The target is a polymerase nucleotidyl transferase domain-containing protein from the Terrabacteria group, possibly just one domain of it. The site, addressed here by a nanobody, combines a largely hydrophobic helical face with a neighbouring strand and the loops around them.

Target sequence: MDPIVGDRLEEVAALCRAANIRRLDLFGSAALGTVDPETSDLDYVVDLGEYEPGVAMRYLRFAEALGTLFGRAVDLGTVPSIKDPTFKAEVDRTSRRIFGEQ

Starting nanobody: QVQLQESGGGLVQAGGSLRLSCAASGNIDGIDAPGWYRQAPGKERELVAGIMGNGLTDYADSVKGRFTISRDNAKNTVYLQMNSLKPEDTAVYYCAVIEVDFPRFSSGNFYWGQGTQVTVSS

A model of the two together, with the target as the first chain:
Amino acid sequence: MDPIVGDRLEEVAALCRAANIRRLDLFGSAALGTVDPETSDLDYVVDLGEYEPGVAMRYLRFAEALGTLFGRAVDLGTVPSIKDPTFKAEVDRTSRRIFGEQ
Amino acid sequence: QVQLQESGGGLVQAGGSLRLSCAASGNIDGIDAPGWYRQAPGKERELVAGIMGNGLTDYADSVKGRFTISRDNAKNTVYLQMNSLKPEDTAVYYCAVIEVDFPRFSSGNFYWGQGTQVTVSS
């Protein structure tokens, strides 16, 4: 796991708790420890739990807070939004759980 | 890169209505979780409405029952219908979107518009 994320895990956990996030995974270059400071985004998949009233507000607020924390471009997808098989294979190959239970 | 263009703001009397639009353009494969934020003078930006990819809509308590968020997926456009406007709704309104289907972008998948002014006179 790249130190850009690894050094801030407690702050990420605080954001996850505030947004009632069930699980958060890091994937891609940040998970592999190969971030290019010039070109790499921080790639996340969030599990928001059951989709109940309030979920859209939770997702949008969490996305905003995460981008603010890192001060750089982040990609934040949800579990249901991963439909492309090639992209899903990349997520499955590289993902690391950074918040929540397995 | 995704660009967002808000329109439909302006001056309206209390009790009136406005409809805001947010058109997305650029390298976008789809919009997920569109939302509207507002920022009044001297206040923090606040999220007032959002819509999930599955169609669930959420509103801040201060606008619930008066504002309606909707989308036209074919046009990559998000709307905010604002009814029964009050002077406290005066703010710059910003749209924000989260893009799904992650082709690699240099700017991430959370995008903001430039804002449109809404002024509600008493």
């Amino acid at each position: 796991m790249d130190p850009i994320v690894g050094d801030r895990l407690e702050e990420v956990a605080a954001l996850c708790r505030a947004a009632n996030i069930r699980r958060l995974d890091l994937f891609g270059s940040a998970a592999l420890g190969t971030v290019d400071p010039e070109t790499s985004d921080l790639d996340y998949v969030v599990d928001l739990g059951e989709y109940e009233p309030g979920v859209a507000m939770r997702y949008l607020r969490f996305a905003e807070a995460l981008g603010t924390l890192f001060g750089r471009a982040v990609d934040l997808g949800t579990v249901p939004s991963i439909k492309d098989p090639t992209f899903k294979a990349e997520v499955d190959r590289t993902s690391r759980r950074i918040f929540g239970e397995q | 890169q995704v660009q967002l263009q808000e329109s439909g703001g302006g001056l309206v009397q209390a009790g009136g209505s406005l409809r805001l639009s947010c058109a997305a353009s650029g390298n976008i494969d789809g919009i997920d979780a569109p939302g509207w934020y507002r920022q009044a003078p001297g206040k923090e930006r606040e999220l007032v409405a959002g819509i999930m990819g599955n169609g669930l809509t959420d509103y801040a308590d201060s606008v619930k029952g008066r504002f309606t968020i909707s989308r036209d997926n074919a046009k990559n456009t998000v709307y905010l219908q604002m009814n029964s406007l009050k002077p406290e709704d005066t703010a710059v309104y910003y749209c924000a979107v989260i893009e799904v289907d992650f082709p690699r972008f240099s700017s991430g998948n959370f995008y903001w518009g430039q804002g449109t002014q809404v002024t509600v006179s008493s």

Every structure and every effect on binding described here comes from computation, and none from experiment. Residues are numbered sequentially along each chain, not by an antibody scheme.

At the start, the binder's Ala33, Leu47, Met52 and Ile98 cover the target helix around Ala56, Met57, Tyr59 and Leu60, while its Asp58 hydrogen-bonds to the backbone where that helix begins. Farther along, the binder's Phe110 and Trp112 meet target Glu64. From CDR3, Asn109 hydrogen-bonds to the target strand at Val74 to Leu76, and Phe102 rests on target Phe87. Each mutant is made from the best design so far, the incumbent, and compared with it.

What does D29F do, replacing an acid in CDR1 with an aromatic ring? It is expected to hurt and is dropped. Neither side chain makes lasting contact with the target. Elsewhere, the binder's Asn109 stops resting against target Asp75, but the contacts do not show how position 29 would cause that.

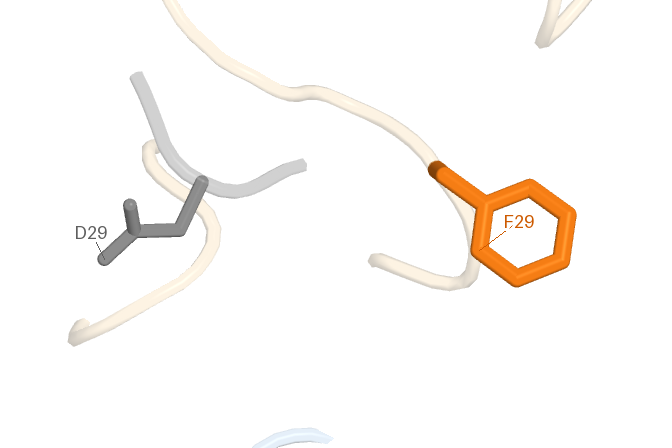
D29F is shown with the old binder laid onto the new pose, the old side chain gray and the new one orange; target residues, blue in these close-ups, are too distant to draw here. Dashes in these pictures mark polar contacts in a single prediction; a bond that most other predictions lack is treated as absent in the text.

How does G108Y in CDR3 fare? Computed binding goes down, and the starting design stays. Gly108 grazes target Asp41, Ala73, Val74 and Asp75, whereas the tyrosine mutant cannot be placed reliably. A ring may be too bulky so close to the strand, or the loop may need glycine's flexibility, though both explanations are tentative.

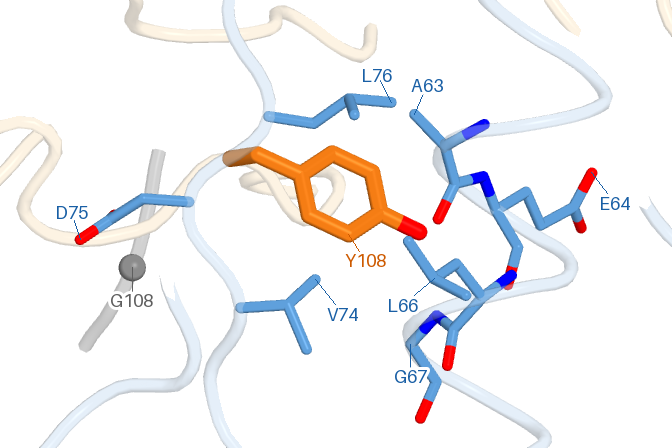
G108Y is laid onto the earlier pose, near target Ala63, Glu64 and Val74 to Leu76.

What happens when F110G removes a ring from CDR3? Predicted affinity increases, making this mutant the incumbent. Phe110 lies against target Leu60, Ala63 and Glu64, and glycine keeps none of those contacts. The pose shifts, however: the binder's Asp32 now hydrogen-bonds to target Tyr51 and sits against it and Thr78. Meanwhile, the binder's Ile98 leaves target Leu60, and its Asn109 leaves target Asp75. Perhaps the ring, for all its contacts, keeps the nanobody from settling into a better position.

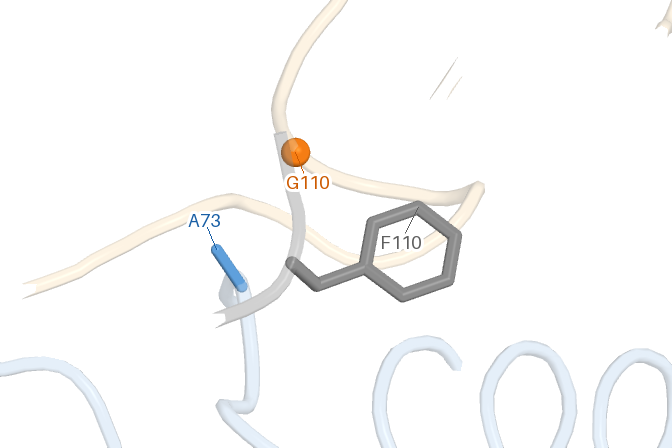
F110G appears beside target Ala73, with the old binder laid onto the new pose.

Does P34S in CDR1 change anything? It brings a predicted gain and is carried forward with Gly110. Proline has no stable contact here, and serine only brushes target Leu60. The larger changes lie elsewhere: the binder's Asp32 trades its Tyr51 contacts and Thr78 packing on the target for a hydrogen bond to Tyr59 and contact with Ser81, while framework Arg45 forms a salt bridge with target Glu64. Releasing proline's backbone constraint may let the surrounding residues adjust.

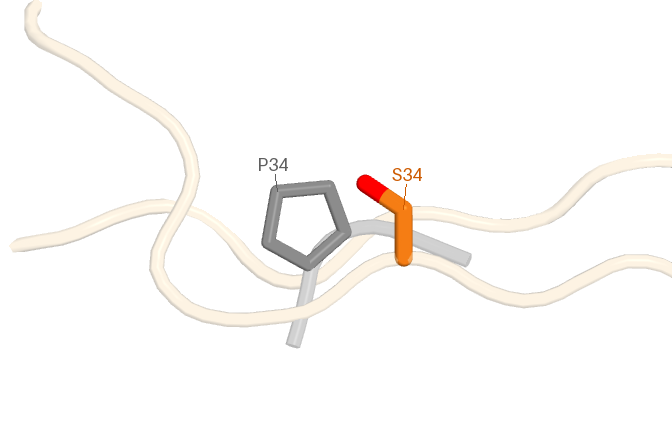
P34S is shown with no target residue near enough to draw.

What comes of trimming a CDR3 serine with S106G? Computed binding is about the same, so the incumbent stays. Neither residue holds on to the target. The salt bridge from binder Arg45 to target Glu64 disappears, suggesting that it is not decisive by itself.

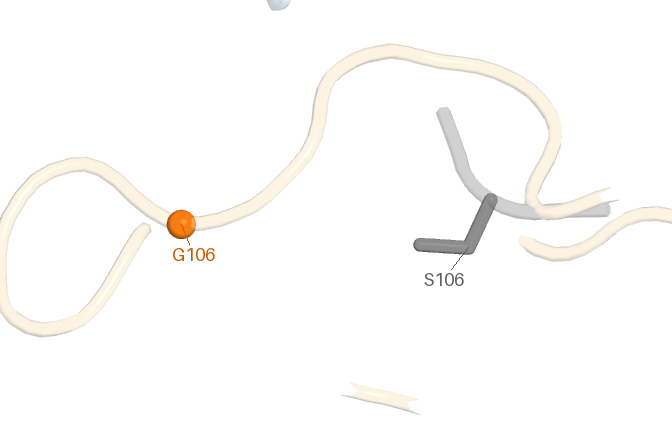
S106G is shown with the old binder laid onto the new pose and no target residue in range.

And N109S, a shorter polar side chain in the same loop? Predicted affinity hardly moves, and the mutation is not kept. In this incumbent Asn109 has no persistent target contact, nor does serine acquire one. The binder's Phe105 gains contact with target Glu64 as Arg45 loses its salt bridge.

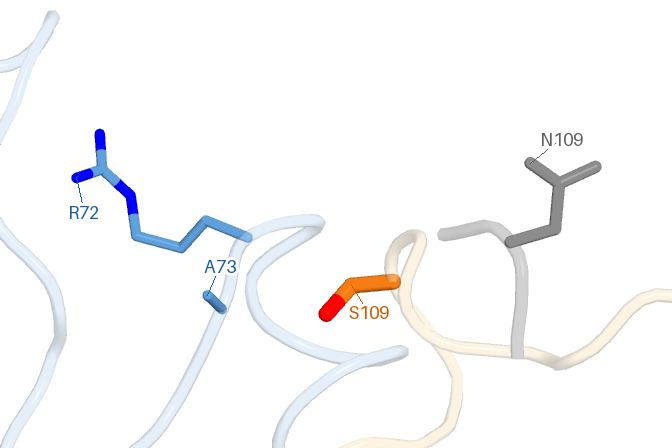
N109S appears near target Arg72 and Ala73, with the old binder laid onto the new pose.

What is the effect of G50F in CDR2? The result is a large predicted loss, and glycine stays. Gly50 sits just within reach of target Ala56 and Leu60, and no dependable pose emerges for the mutant. The likely reading is that the helix passes too close to leave room for a phenyl ring.

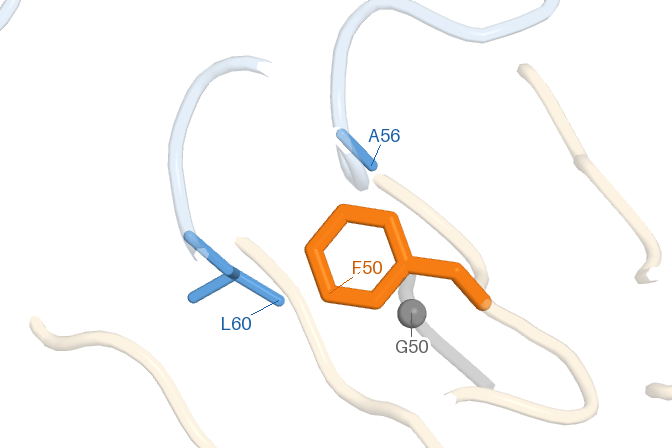
G50F is shown with target Ala56 and Leu60.

How does CDR1 respond to S34W? The mutation is predicted to destabilize the complex and is discarded. Tryptophan, like serine, merely skims target Leu60. The binder's Asp32 gains packing against target Tyr59, and Arg45 loses its salt bridge. Since serine outperforms both proline and tryptophan, this position may favor a small residue that leaves the backbone free.

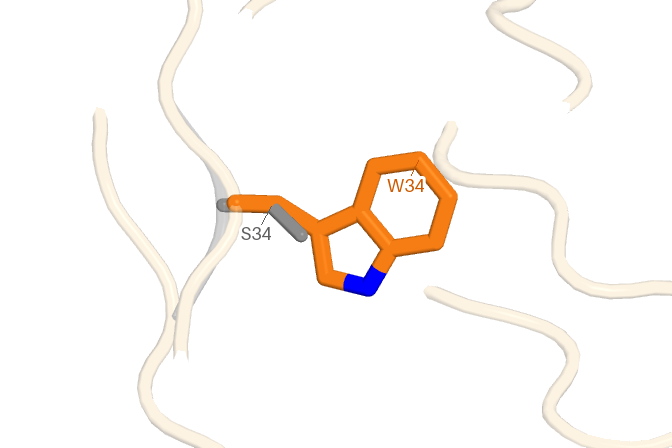
S34W is shown without target residues, none being close enough.

What if P103G loosens CDR3? No clear change is predicted, and proline is retained. Pro103 nestles against target Asp75, Leu76, Gly77 and Phe87; glycine gives up that packing but keeps the backbone hydrogen bond to Leu76. Among other rearrangements, the binder's Asp101 and Phe102 pick up target Phe87 and Phe27 respectively, which may offset the loss.

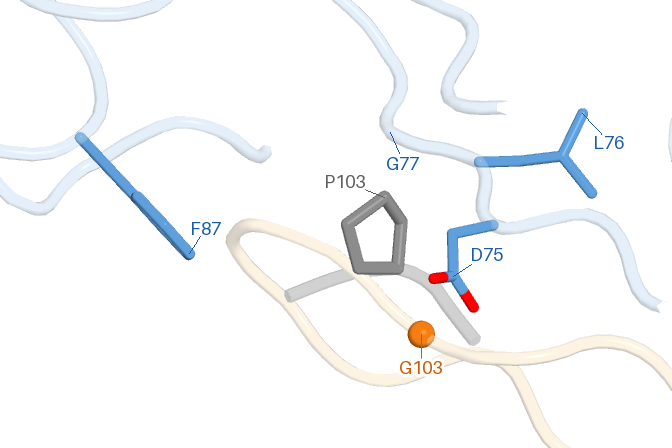
P103G is shown with target Asp75, Leu76, Gly77 and Phe87.

What about Y111L, near the end of CDR3? Computed binding stays level, leaving the incumbent in place. Neither tyrosine nor leucine steadily engages the target, and the binder's Val100 parts from target Ser81 at no evident cost.

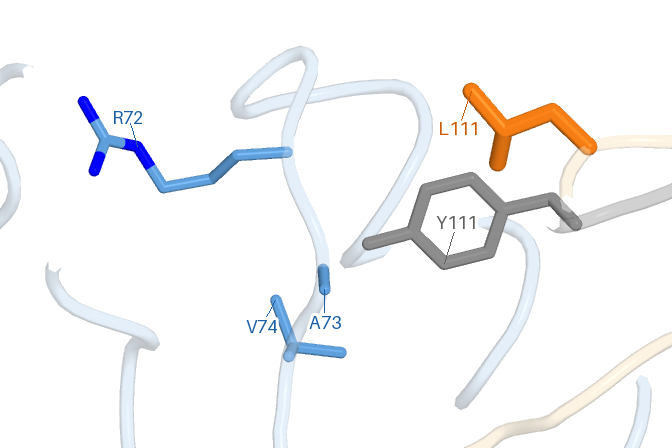
Y111L is shown with target Arg72, Ala73 and Val74.

Does shortening a CDR2 side chain with I51V matter? It is expected neither to help nor to hurt, and is left behind. Isoleucine and valine, both branched and hydrophobic, make only glancing contact with target Ala56.

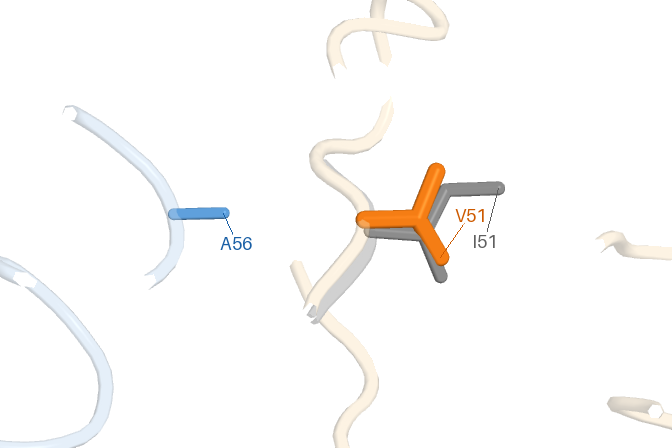
I51V is shown beside target Ala56.

What follows when A33S adds a hydroxyl in CDR1? Predicted affinity is essentially unchanged, so alanine stays. Both residues lean on target Tyr59. The binder's Asn54, Leu56 and Val100 gain contacts with target Tyr51, Pro53 and Lys83 respectively, while its Asp32 loses hydrogen bonds to target Tyr59 and Thr78 and the Arg45 salt bridge opens. These changes may roughly cancel.

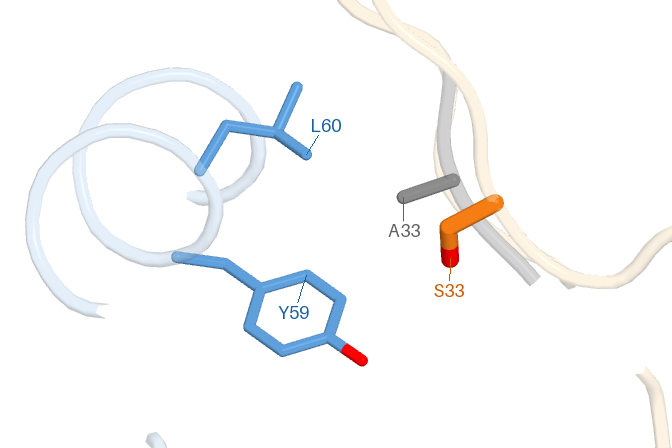
A33S is shown with target Tyr59 and Leu60.

And a hydroxyl on a CDR3 ring, through F105Y? There is no appreciable predicted gain or loss, and the incumbent stands. Phe105 rests on target Ala63, and tyrosine reaches Glu64 as well. Touching more of the target does not necessarily improve a design.

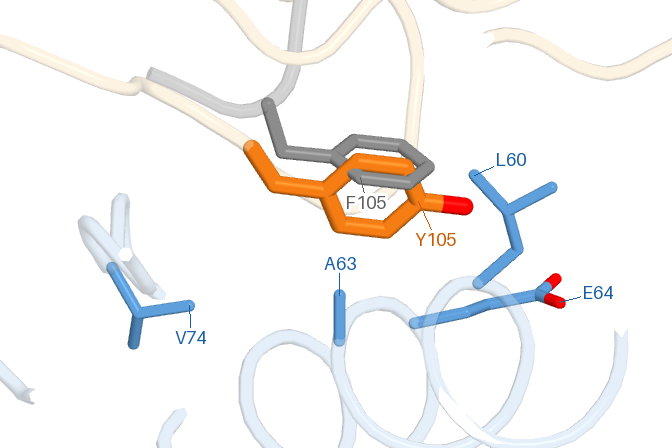
F105Y is shown with target Leu60, Ala63, Glu64 and Val74.

How does the CDR3 mutant F102L compare? Its computed binding is much like the incumbent's, and it is not adopted. Phe102 meets the ring of target Phe87, whereas leucine finds no lasting partner. That aromatic contact seems to contribute little in this pose.

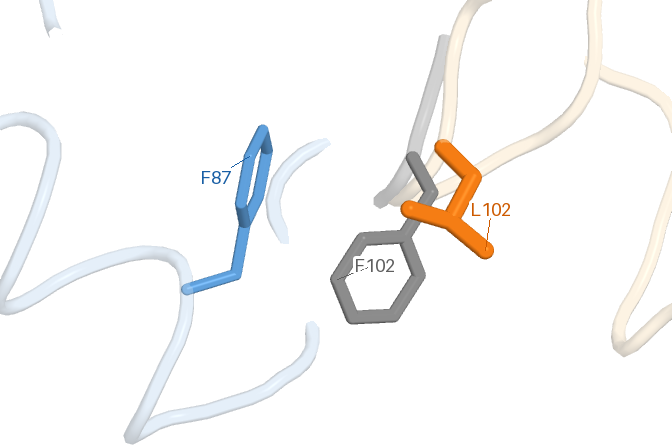
F102L is shown beside target Phe87.

What of F102V, which makes the same side chain smaller still? Again predicted affinity holds about level, and phenylalanine remains. Valine also loses target Phe87, and the binder's Leu56 comes away from target Val55. Together, the two mutants suggest that position 102 tolerates hydrophobic residues of several sizes.

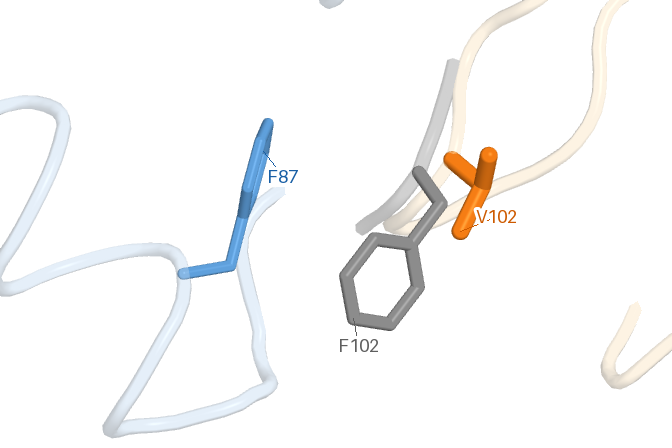
F102V is shown beside target Phe87.

What does lengthening a CDR3 acid with D101E do? The predicted effect is negligible, so aspartate stays. Asp101 shares a backbone hydrogen bond with target Ser81, and it lies against Lys83 and Asp84 while bonding to their backbone. Glutamate only brushes these residues and Phe87, and the binder's Asp32 leaves target Ser81. The contacts do not explain why this costs so little.

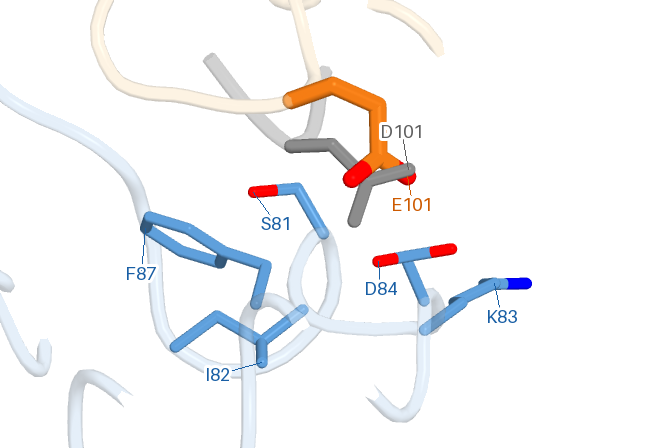
D101E is shown with target Ser81 to Asp84 and Phe87.

Does removing a CDR3 hydroxyl with Y111F make a difference? Computed binding scarcely changes, and the mutant is set aside. Like tyrosine and leucine, phenylalanine forms no stable target contact here, consistent with a side chain that plays little part in the interface.

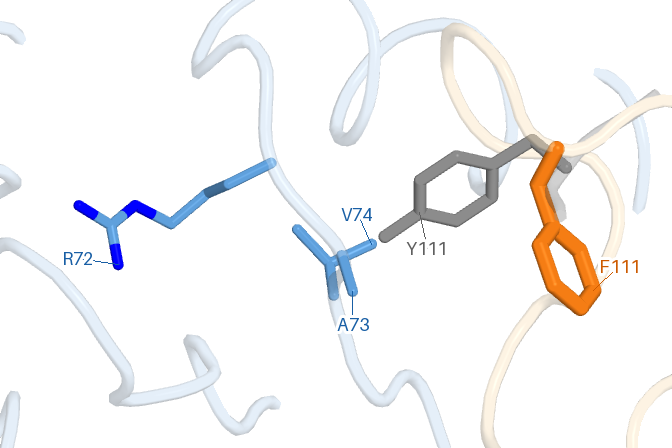
Y111F is shown with target Arg72, Ala73 and Val74.

What happens when G110L gives this CDR3 position a side chain again? It is predicted to stabilize the complex, and the mutant becomes the incumbent. Where glycine offers no steady contact, leucine settles against target Ala63. The binder's Tyr37 gains a hydrogen bond to the backbone of target Leu60 and contact with Glu64, and its Gly108 backbone bonds to target Asp41. With leucine ahead of glycine and glycine ahead of phenylalanine, a medium aliphatic group may fill a space that a rigid ring fits poorly, although the earlier comparison has proline at position 34.

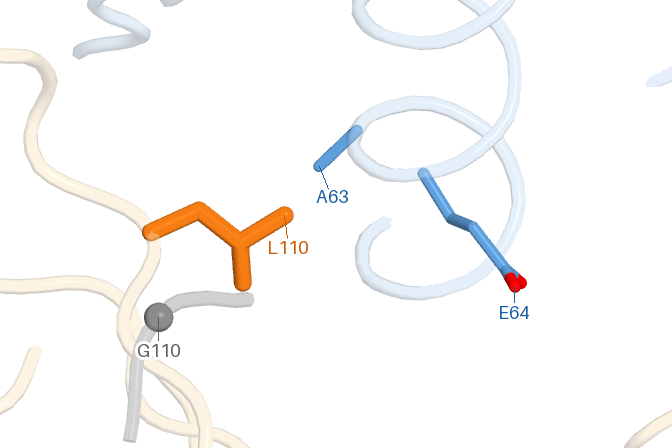
G110L appears with target Ala63 and Glu64, with the old binder laid onto the new pose.

How does S106G fare with Leu110 present? Predicted affinity is once more about the same, and serine is kept. Ser106 now grazes target Asp41, while glycine skims Thr39, Asp41 and Ala73. Such light contacts apparently count for little.

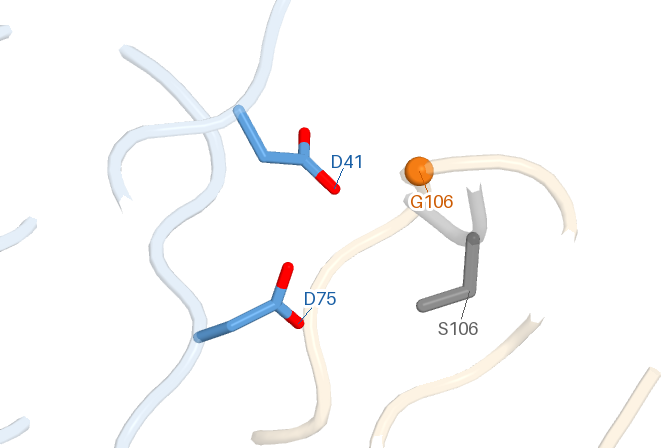
S106G is shown with target Asp41 and Asp75.

The best design overall is P34S+F110L, with Leu110 reached by way of glycine. It shows a large predicted gain over the starting nanobody, and its interface is modelled with confidence.

Final sequence: QVQLQESGGGLVQAGGSLRLSCAASGNIDGIDASGWYRQAPGKERELVAGIMGNGLTDYADSVKGRFTISRDNAKNTVYLQMNSLKPEDTAVYYCAVIEVDFPRFSSGNLYWGQGTQVTVSS

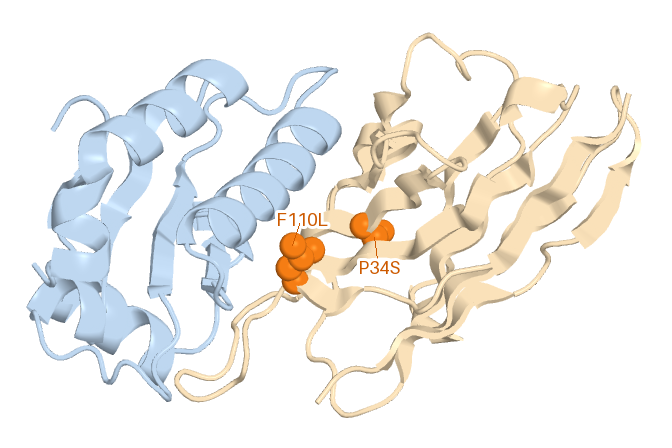
The whole final complex has the target in pale blue, the binder in pale orange and the side chains changed by P34S+F110L as orange spheres.

The predictions favor a binder that covers the target helix with close-fitting hydrophobic side chains and surrounds them with polar contacts. The binder's Ala33, Leu47, Met52 and Ile98 cover target Ala56, Met57, Tyr59 and Leu60, and its Leu56 lies on target Tyr51 and Glu52. Binder Asp58 offers a carboxylate to the start of the helix, where exposed backbone amides suit an acid. The binder's Asp32 bonds to target Tyr59 and Thr78, and framework Tyr37, Arg45 and Trp112 gather around target Glu64. Along the strand, binder Gly108 and Asn109 supply hydrogen bonds, and Phe102 sits among target Phe27, Leu76 and Phe87. Most of these roles are read from the model without a mutation to test them, and positions 33, 102 and 109 tolerate substitution in the Gly110 background.

The clearest predicted preferences concern size: a small residue such as serine at binder position 34, a medium aliphatic one such as leucine at 110, and glycine at 50 and 108, where the target passes close by. Aromatic side chains are best avoided at all four, above all at 50, and phenylalanine is also disfavored at 29. The changes tried at 51, 101, 103, 105, 106 and 111 are expected to make little difference to binding.